# Mutating a minibinder against Mini-ribonuclease 3

The target was Mini-ribonuclease 3 from Cyanophyceae.

Target sequence: MTLSDTQLRSLSPLALAYIGDAVYELFVRSCYLVPPQRVQAYHRQVVSQVRAEQQAHYLELLRPHLTQAEEEITRRGRNAAPKRRQRAQPADYQQATALEALMGYLYLTDSQRLVEVLSYLPLNEEAP

Starting binder: GDDDEEEDEDETEEEFRRRRYRKHARNLAGLSEFMAENGPNMSPELKAKIMQAMAIHMYLMAMLAQ

Predicted structure:
Amino acid sequence: MTLSDTQLRSLSPLALAYIGDAVYELFVRSCYLVPPQRVQAYHRQVVSQVRAEQQAHYLELLRPHLTQAEEEITRRGRNAAPKRRQRAQPADYQQATALEALMGYLYLTDSQRLVEVLSYLPLNEEAP
Amino acid sequence: GDDDEEEDEDETEEEFRRRRYRKHARNLAGLSEFMAENGPNMSPELKAKIMQAMAIHMYLMAMLAQ
Repeated sequence: MTLSDTQLRSLSPLALAYIGDAVYELFVRSCYLVPPQRVQAYHRQVVSQVRAEQQAHYLELLRPHLTQAEEEITRRGRNAAPKRRQRAQPADYQQATALEALMGYLYLTDSQRLVEVLSYLPLNEEAP
Repeated sequence: GDDDEEEDEDETEEEFRRRRYRKHARNLAGLSEFMAENGPNMSPELKAKIMQAMAIHMYLMAMLAQ
């Protein structure tokens, strides 16, 4: 895919996060299809990977692997996330939005890099 | 903004599916609004990619509704 620099700059961080939420959950669900599992185990695996707390942890694991451009996307995503007083862990939701923005950005710009970045995530481990 | 619902460690499978379904529906609506506002300035390639992401949301909603 070839996007112009102008088109890339017009993408809001929230639009990137909307895209990334879909891409990330599809990836997670695809990872647990093999080997076959009982449906309850499959659901527990998916729940553990799509929670905001887990996504925040994953972003921390990714930081040493990110380019400067990718770090800027995560900063824009974090800064665009709504801050809500009533959320139990508001930093987790900000960081989850940052991860989703990164996934959306890579989905649009570099599918090979998207796969590489996702490969750093330890999806076969239980959620903390 | 992004209106993520509060997660609950004690949520049931059914509560999780409903929460995720609603989140995908909101994200789909947000992408639809983004396309309406910015579509005239997008290349066909960018539009196609965003439409593919919207289709993924719809697919996930269908899975979660089962």

All structures and binding changes here came from a computational model judging predicted interfaces, and none was measured.

## Helix 1 and the N-terminal loop

Round 1 tried E13K in helix 1, where the binder's Glu13 rested against target His43. Honestly, the mutant looked like a long step backward in predicted binding. Lys13 only grazed target Val39, Gln40 and His43, and binder Glu7 lost contacts with target Ala52 and Tyr93. A flexible, positively charged side chain probably made a poor partner for the histidine.

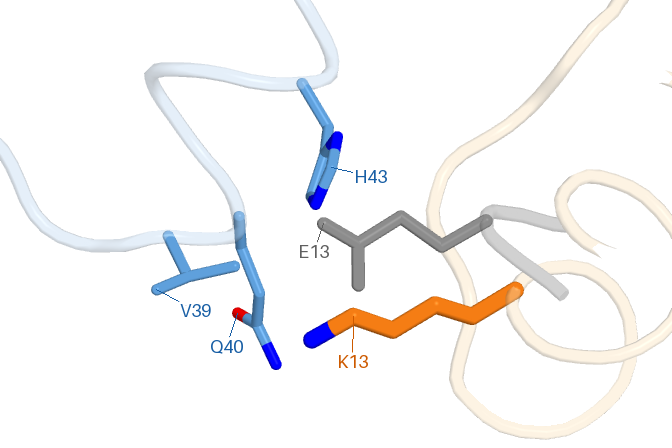
E13K beside target Val39, Gln40 and His43, with the old side chain gray, the new one orange and target residues blue. Here and below, any dashes link polar atoms that lie close in one sampled model; only those that persist from model to model count as bonds in the text.

Round 2 made F16L, replacing a helix 1 ring that lay across target Val46, Val47 and Val50. After the mutation, the binder showed a large loss in predicted affinity relative to the current lead, still the starting design. The model could not place it reliably. Leucine is also hydrophobic, but it may have been too small to span the three valines.

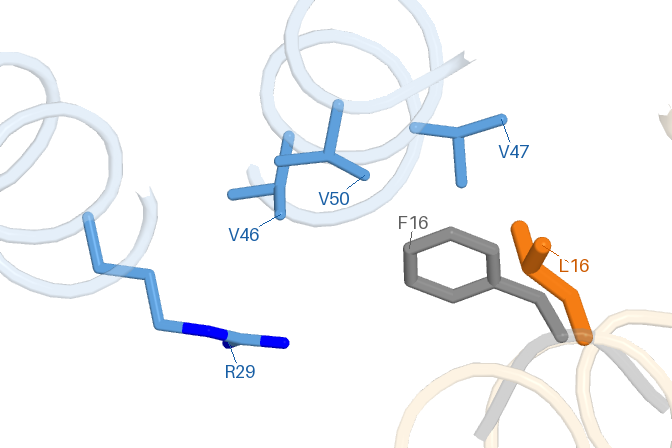
F16L overlaid on the earlier pose, with target Arg29, Val46, Val47 and Val50.

Round 3 introduced E5M in the acidic N-terminal loop, where binder Glu5 brushed target Arg87. The computed verdict was a loss. Met5 skimmed target Arg84, Arg87 and Tyr93, while binder Glu7 stopped packing against Tyr93 and binder Lys49 against target Tyr107. Negative charge near those arginines was probably useful even without a close contact.

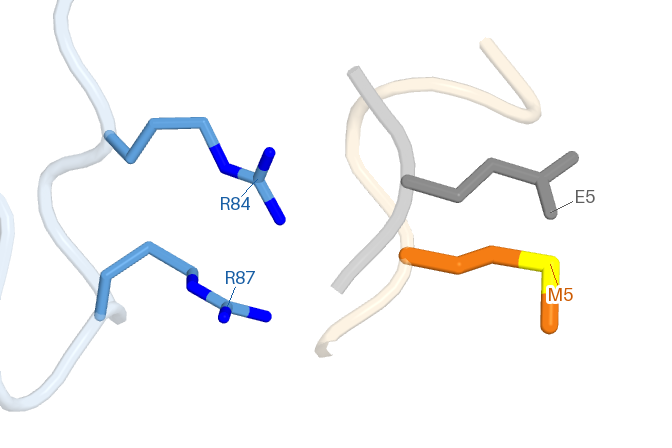
E5M near target Arg84 and Arg87.

## Helix 2 at the target's N-terminus

Round 4 tried L46V in helix 2, where the binder's Leu46 sat against target Leu3, Leu11 and Leu108. The mutant looked like an improvement in predicted binding and became the current lead. Val46 contacted target Met1 and Leu3, and binder His57 picked up target Asp21. The shorter side chain may have let the helix settle more comfortably, though the contacts did not clearly explain the gain.

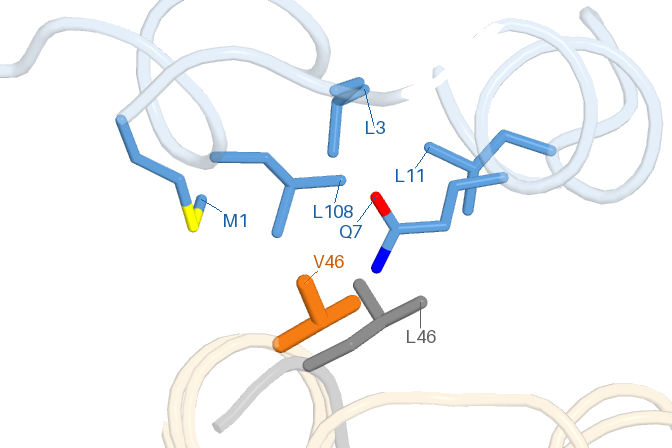
L46V among target Met1, Leu3, Gln7, Leu11 and Leu108.

Round 5 made E45H next door, where binder Glu45 leaned on target Met1. Predicted affinity afterward fell far below that of the current lead. No trustworthy pose emerged, leaving the cause unclear. Glutamate's charge or flexibility may have suited the start of the target chain better than a ring did.

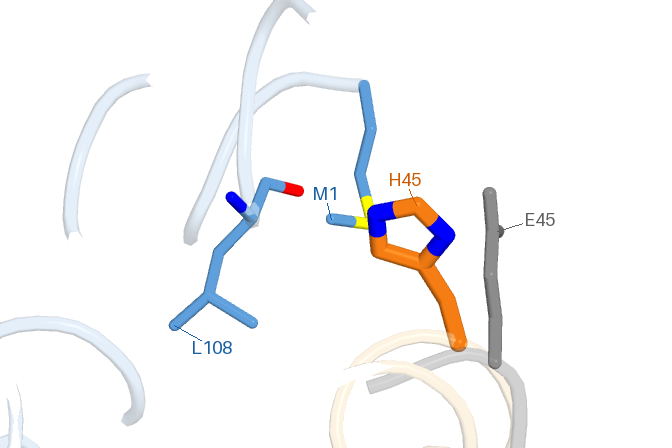
E45H overlaid on the earlier pose, with target Met1 and Leu108.

## The contact face of helix 1

Round 6 introduced E13Y, again replacing the binder glutamate that rested against target His43. The computed verdict was a gain, and the mutation was carried forward. Tyr13 kept His43 and also reached target Val47. Elsewhere, binder Ser43 gained a hydrogen bond to target Gln7, while binder His24 and Val46 stopped packing against target Glu25 and Met1, respectively. A broad aromatic ring probably covered the histidine and valine better than either glutamate or lysine could.

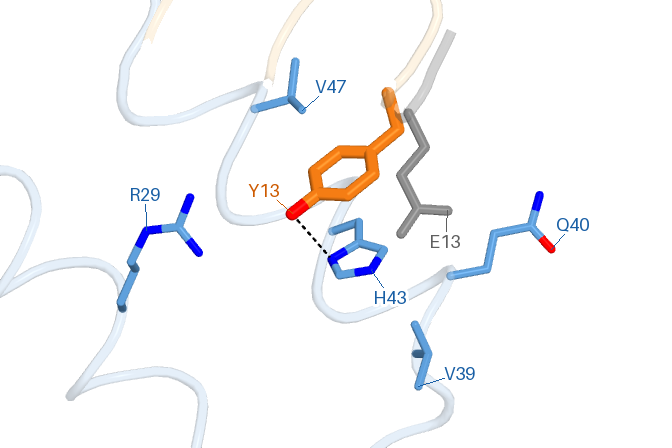
E13Y with target Arg29, Val39, Gln40, His43 and Val47.

Round 7 tried K23R in helix 1, where binder Lys23 was then only loosely in touch with target Asp21 and Glu100. Honestly, the mutant looked like a major step backward in predicted binding. Its placement was uncertain. Since the charge was unchanged, arginine's bulkier tip may have fitted poorly between the two acids.

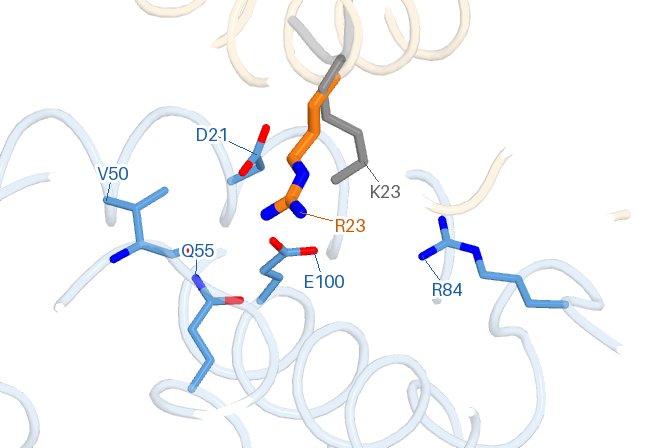
K23R overlaid on the earlier pose, with target Asp21, Val50, Gln55, Arg84 and Glu100.

## The loop and both helices

Round 8 combined D8E, E11D and K49R. In the binder's loop, Asp8 hydrogen-bonded through its backbone to target Arg51, and Glu11 formed a salt bridge with the same arginine. In helix 2, Lys49 contacted target Met1, Tyr107 and Leu108 and hydrogen-bonded to Tyr107. After these mutations, predicted affinity dropped steeply relative to the current lead. The model found no dependable arrangement. Every charge was preserved, so side-chain length or shape probably mattered, but no single mutation could be blamed.

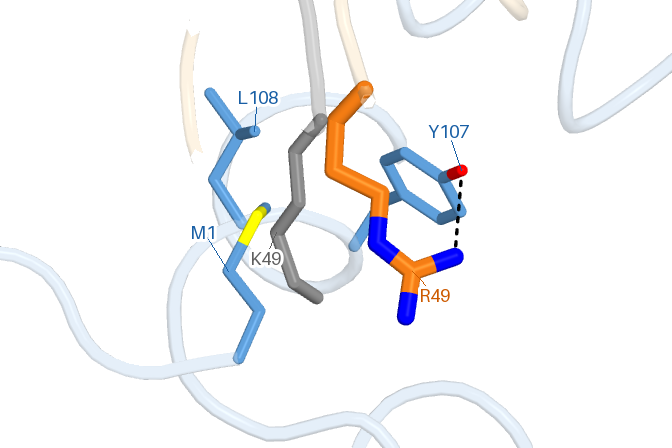
K49R with target Met1, Tyr107 and Leu108.

Round 9 combined D2E, E5D and H57I. The binder's loop residues Asp2 and Glu5 each grazed target Arg87, while His57 in helix 2 hydrogen-bonded to the backbone of target Tyr18 and lay against Ala22. The computed verdict was a gain, and all three mutations entered the current lead.

Glu2 had no consistent partner, Asp5 brushed target Arg87 and Tyr93, and Ile57 lightly touched target Tyr18 and Ala22. The new bonds were elsewhere: binder Tyr13 hydrogen-bonded to target Arg29, the backbone of binder Glu7 did so to target Arg51, and binder Lys23 formed a salt bridge with target Asp21. Binder Ser43 lost its bond to target Gln7. A subtle reseating may have helped, but the credit belonged to the set.

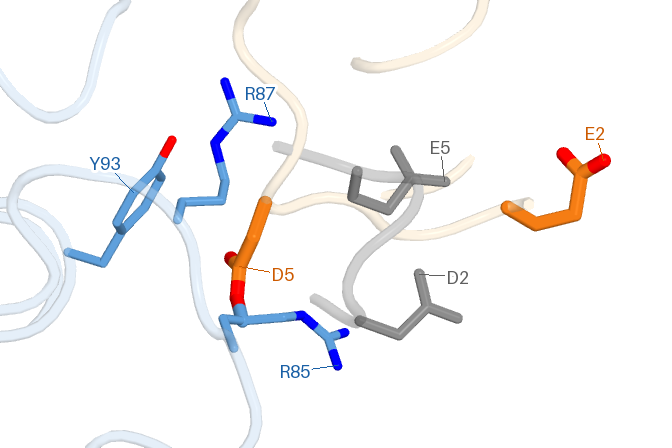
E5D and D2E near target Arg85, Arg87 and Tyr93.

Round 10 combined E7L, F16I and E45W. Binder Glu7 nestled against target Arg51, Ala52 and Tyr93, with hydrogen bonds to the first two. Binder Phe16 covered the three target valines, and Glu45 touched target Met1. The triple mutant looked like a big step backward in predicted binding.

The pose shifted. Leu7 kept only target Arg51, Ile16 lay against target Arg44 and Val47, and Trp45 contacted target Met1 and Leu108. Binder Tyr13 gave up target Arg29 and Val47 and met Gln40. Losing a polar anchor and an aromatic one together plausibly let the binder slide, although their separate effects were unknown.

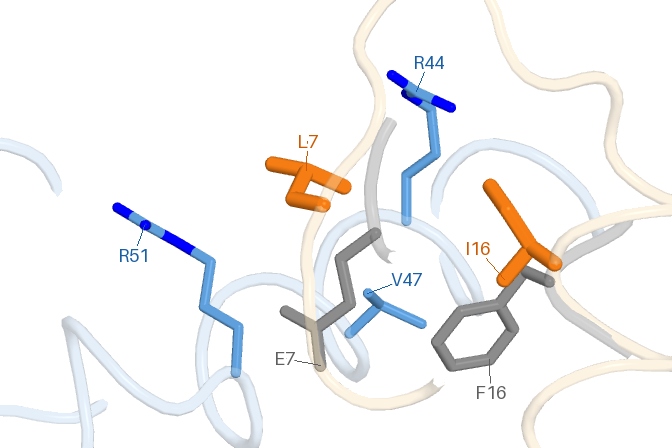
E7L and F16I with target Arg44, Val47 and Arg51, the old binder overlaid on the new pose.

## The target's acidic patch and its neighbors

Round 11 made H24E in helix 1, where binder His24 contacted target Asp21 and Ala22 and hydrogen-bonded to Glu25. Afterward, the binder's predicted affinity was lower than the current lead's. Glu24 put a negative charge beside both target acids, making repulsion the likely cause. Hydrogen bonds from binder Glu7, Asn27 and Gln52 to target Arg51, Asp21 and Tyr107, respectively, also disappeared.

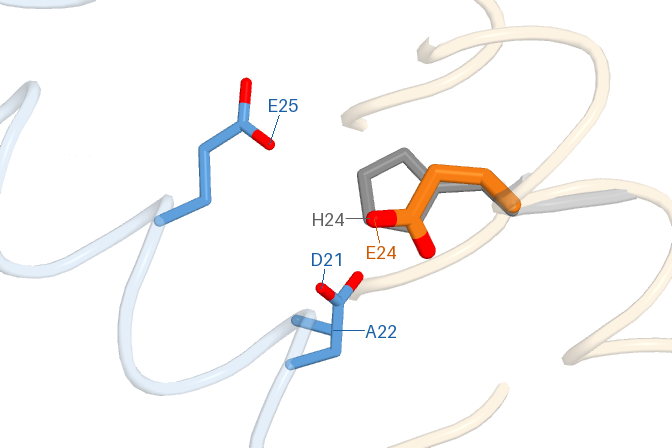
H24E facing target Asp21, Ala22 and Glu25.

Round 12 combined E7D, K49L and A53L. Binder Glu7 held target Arg51, Ala52 and Tyr93. In helix 2, Lys49 lay against target Tyr107 and Leu108, Ala53 lay against target Ile19 and Tyr107, and both made backbone hydrogen bonds to Tyr107. The computed verdict was a heavy loss. Without a reliable pose, shorter reach at position 7, lost charge at 49 and crowding at 53 all remained possible causes.

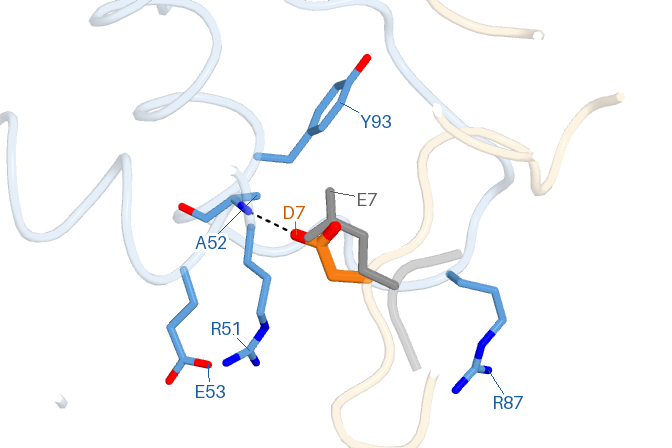
E7D with target Arg51, Ala52, Glu53, Arg87 and Tyr93.

Round 13 combined E6D, R20N and A53N. Binder Glu6 skimmed target Arg87, Arg20 in helix 1 formed salt bridges with target Asp21 and Glu25 and touched Val50, and Ala53 sat against target Ile19 and Tyr107. Honestly, this mutant looked far weaker in the prediction. It could not be positioned with confidence. Asparagine at 20 could not supply the salt bridges, and at 53 it brought a larger polar group to a hydrophobic spot, but neither effect was isolated.

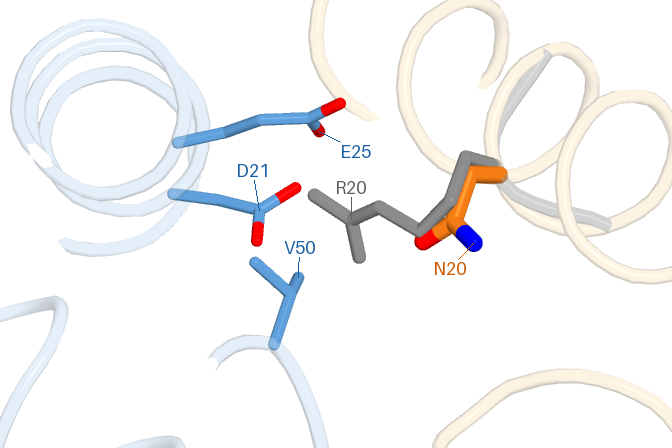
R20N overlaid on the earlier pose, with target Asp21, Glu25 and Val50.

## Around target Arg51, Arg87 and Tyr107

Round 14 tried D8G, removing the side chain of a binder loop residue whose backbone hydrogen-bonded to target Arg51. After the mutation, predicted affinity was about level with the current lead, which stayed unchanged. Gly8 kept that bond, though binder Glu7 lost its own backbone bond to Arg51. The position apparently worked mainly through its backbone.

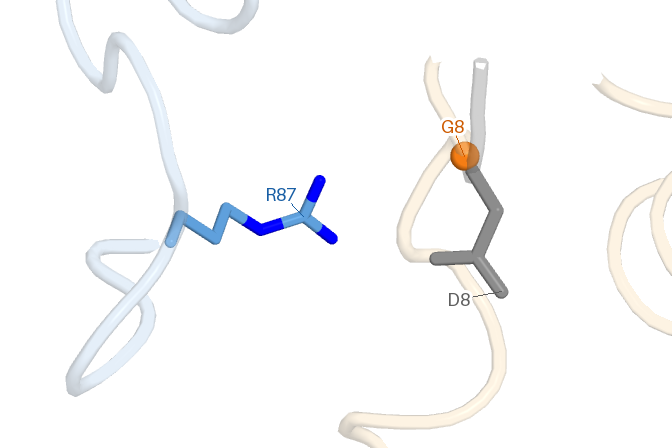
D8G near target Arg87.

Round 15 combined E11D, A53S and Y59F. Binder Glu11 formed the salt bridge with target Arg51, Ala53 contacted target Ile19 and Tyr107, and Tyr59 in helix 2 grazed target Leu26. The computed verdict was a large loss. Ser53 and Phe59 kept their predecessors' contacts, but Asp11 lost the bridge and only brushed target His43. Binder Glu7 also let go of target Ala52, and binder Asp8 of Arg51. The shorter acid may have loosened the loop, though E11D was never tried alone.

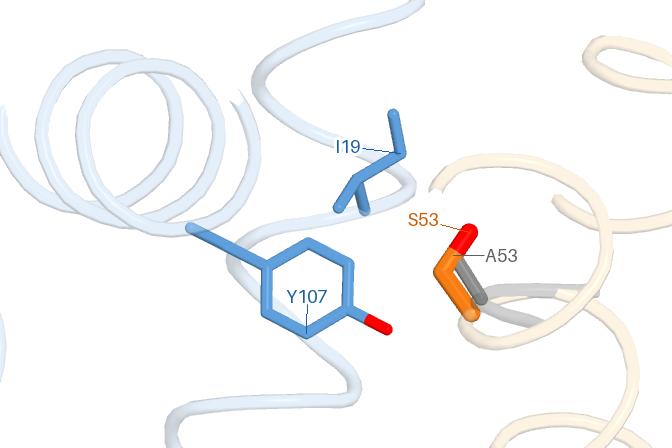
A53S beside target Ile19 and Tyr107.

Round 16 made D5E, restoring the original loop residue where binder Asp5 skimmed target Arg87 and Tyr93. The mutant looked like a wash in predicted binding and was not kept. Glu5 grazed target Arg84 and Tyr93, and binder Glu6 settled against target Arg87. Either acid seemed to serve, suggesting that E5D had contributed little to the gain in round 9.

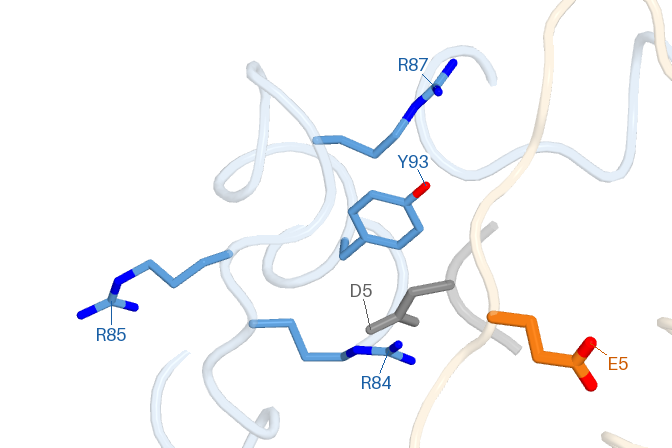
D5E near target Arg84, Arg85, Arg87 and Tyr93.

Round 17 tried I50V in helix 2, where binder Ile50 lightly touched target Ile19 and Leu108. Predicted affinity afterward roughly matched the current lead's, so Ile50 stayed. Val50 made the same faint contacts, while binder Phe34 traded target Ser12 for Ser10 and binder Val46 traded target Leu3 for Met1. The missing methyl group had probably buried little surface.

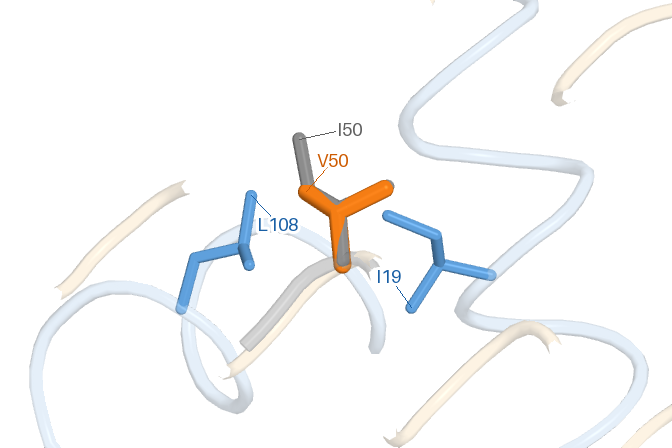
I50V beside target Ile19 and Leu108.

## The interface as a whole

The best design was the lead from round 9, carrying D2E, E5D, E13Y, L46V and H57I. It was predicted to bind far better than the starting binder, with a confidently modelled interface.

Final binder: GEDDDEEDEDETYEEFRRRRYRKHARNLAGLSEFMAENGPNMSPEVKAKIMQAMAIIMYLMAMLAQ

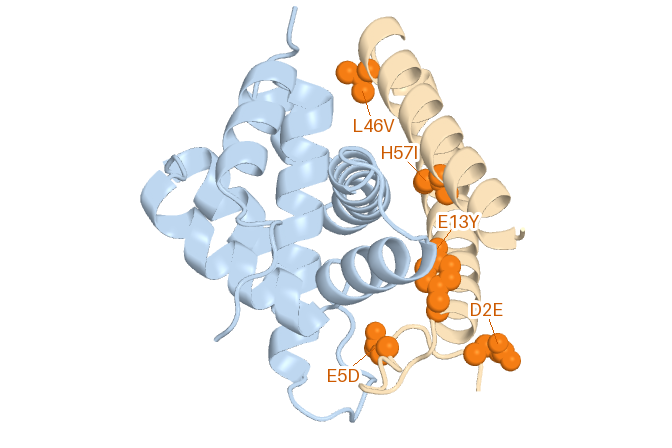
The final complex, with the target pale blue, the binder pale orange and side chains that differ from the start as orange spheres.

The predictions favored aromatic rings at binder positions 13 and 16, covering target His43 and the Val46, Val47 and Val50 patch. Opposite the target's acidic Asp21, Glu25 and Glu100, they favored binder Arg20, Lys23 and His24, with Asn27 adding a hydrogen bond. In the loop, binder Glu7 and Glu11 held target Arg51, and either acid suited position 5.

Along helix 2, the predictions favored glutamate at 45 and valine over leucine at 46. Binder Lys49, Gln52 and the small Ala53 met target Tyr107. Binder Leu31, Phe34, Ile56 and Leu60 supplied hydrophobic packing along the target surface from Leu11 to Leu26, though they were never mutated. Positions 8 and 50 tolerated smaller residues.

The predictions argued against methionine at binder position 5, lysine at 13, leucine at 16, arginine at 23, an acid at 24 and histidine at 45. Changes at 7, 11, 20, 49 and 53 fared badly only in combinations, so their individual requirements were less certain. Keeping the same charge or hydrophobic character was often not enough, and the modelled interface appeared to need the right length and shape as well.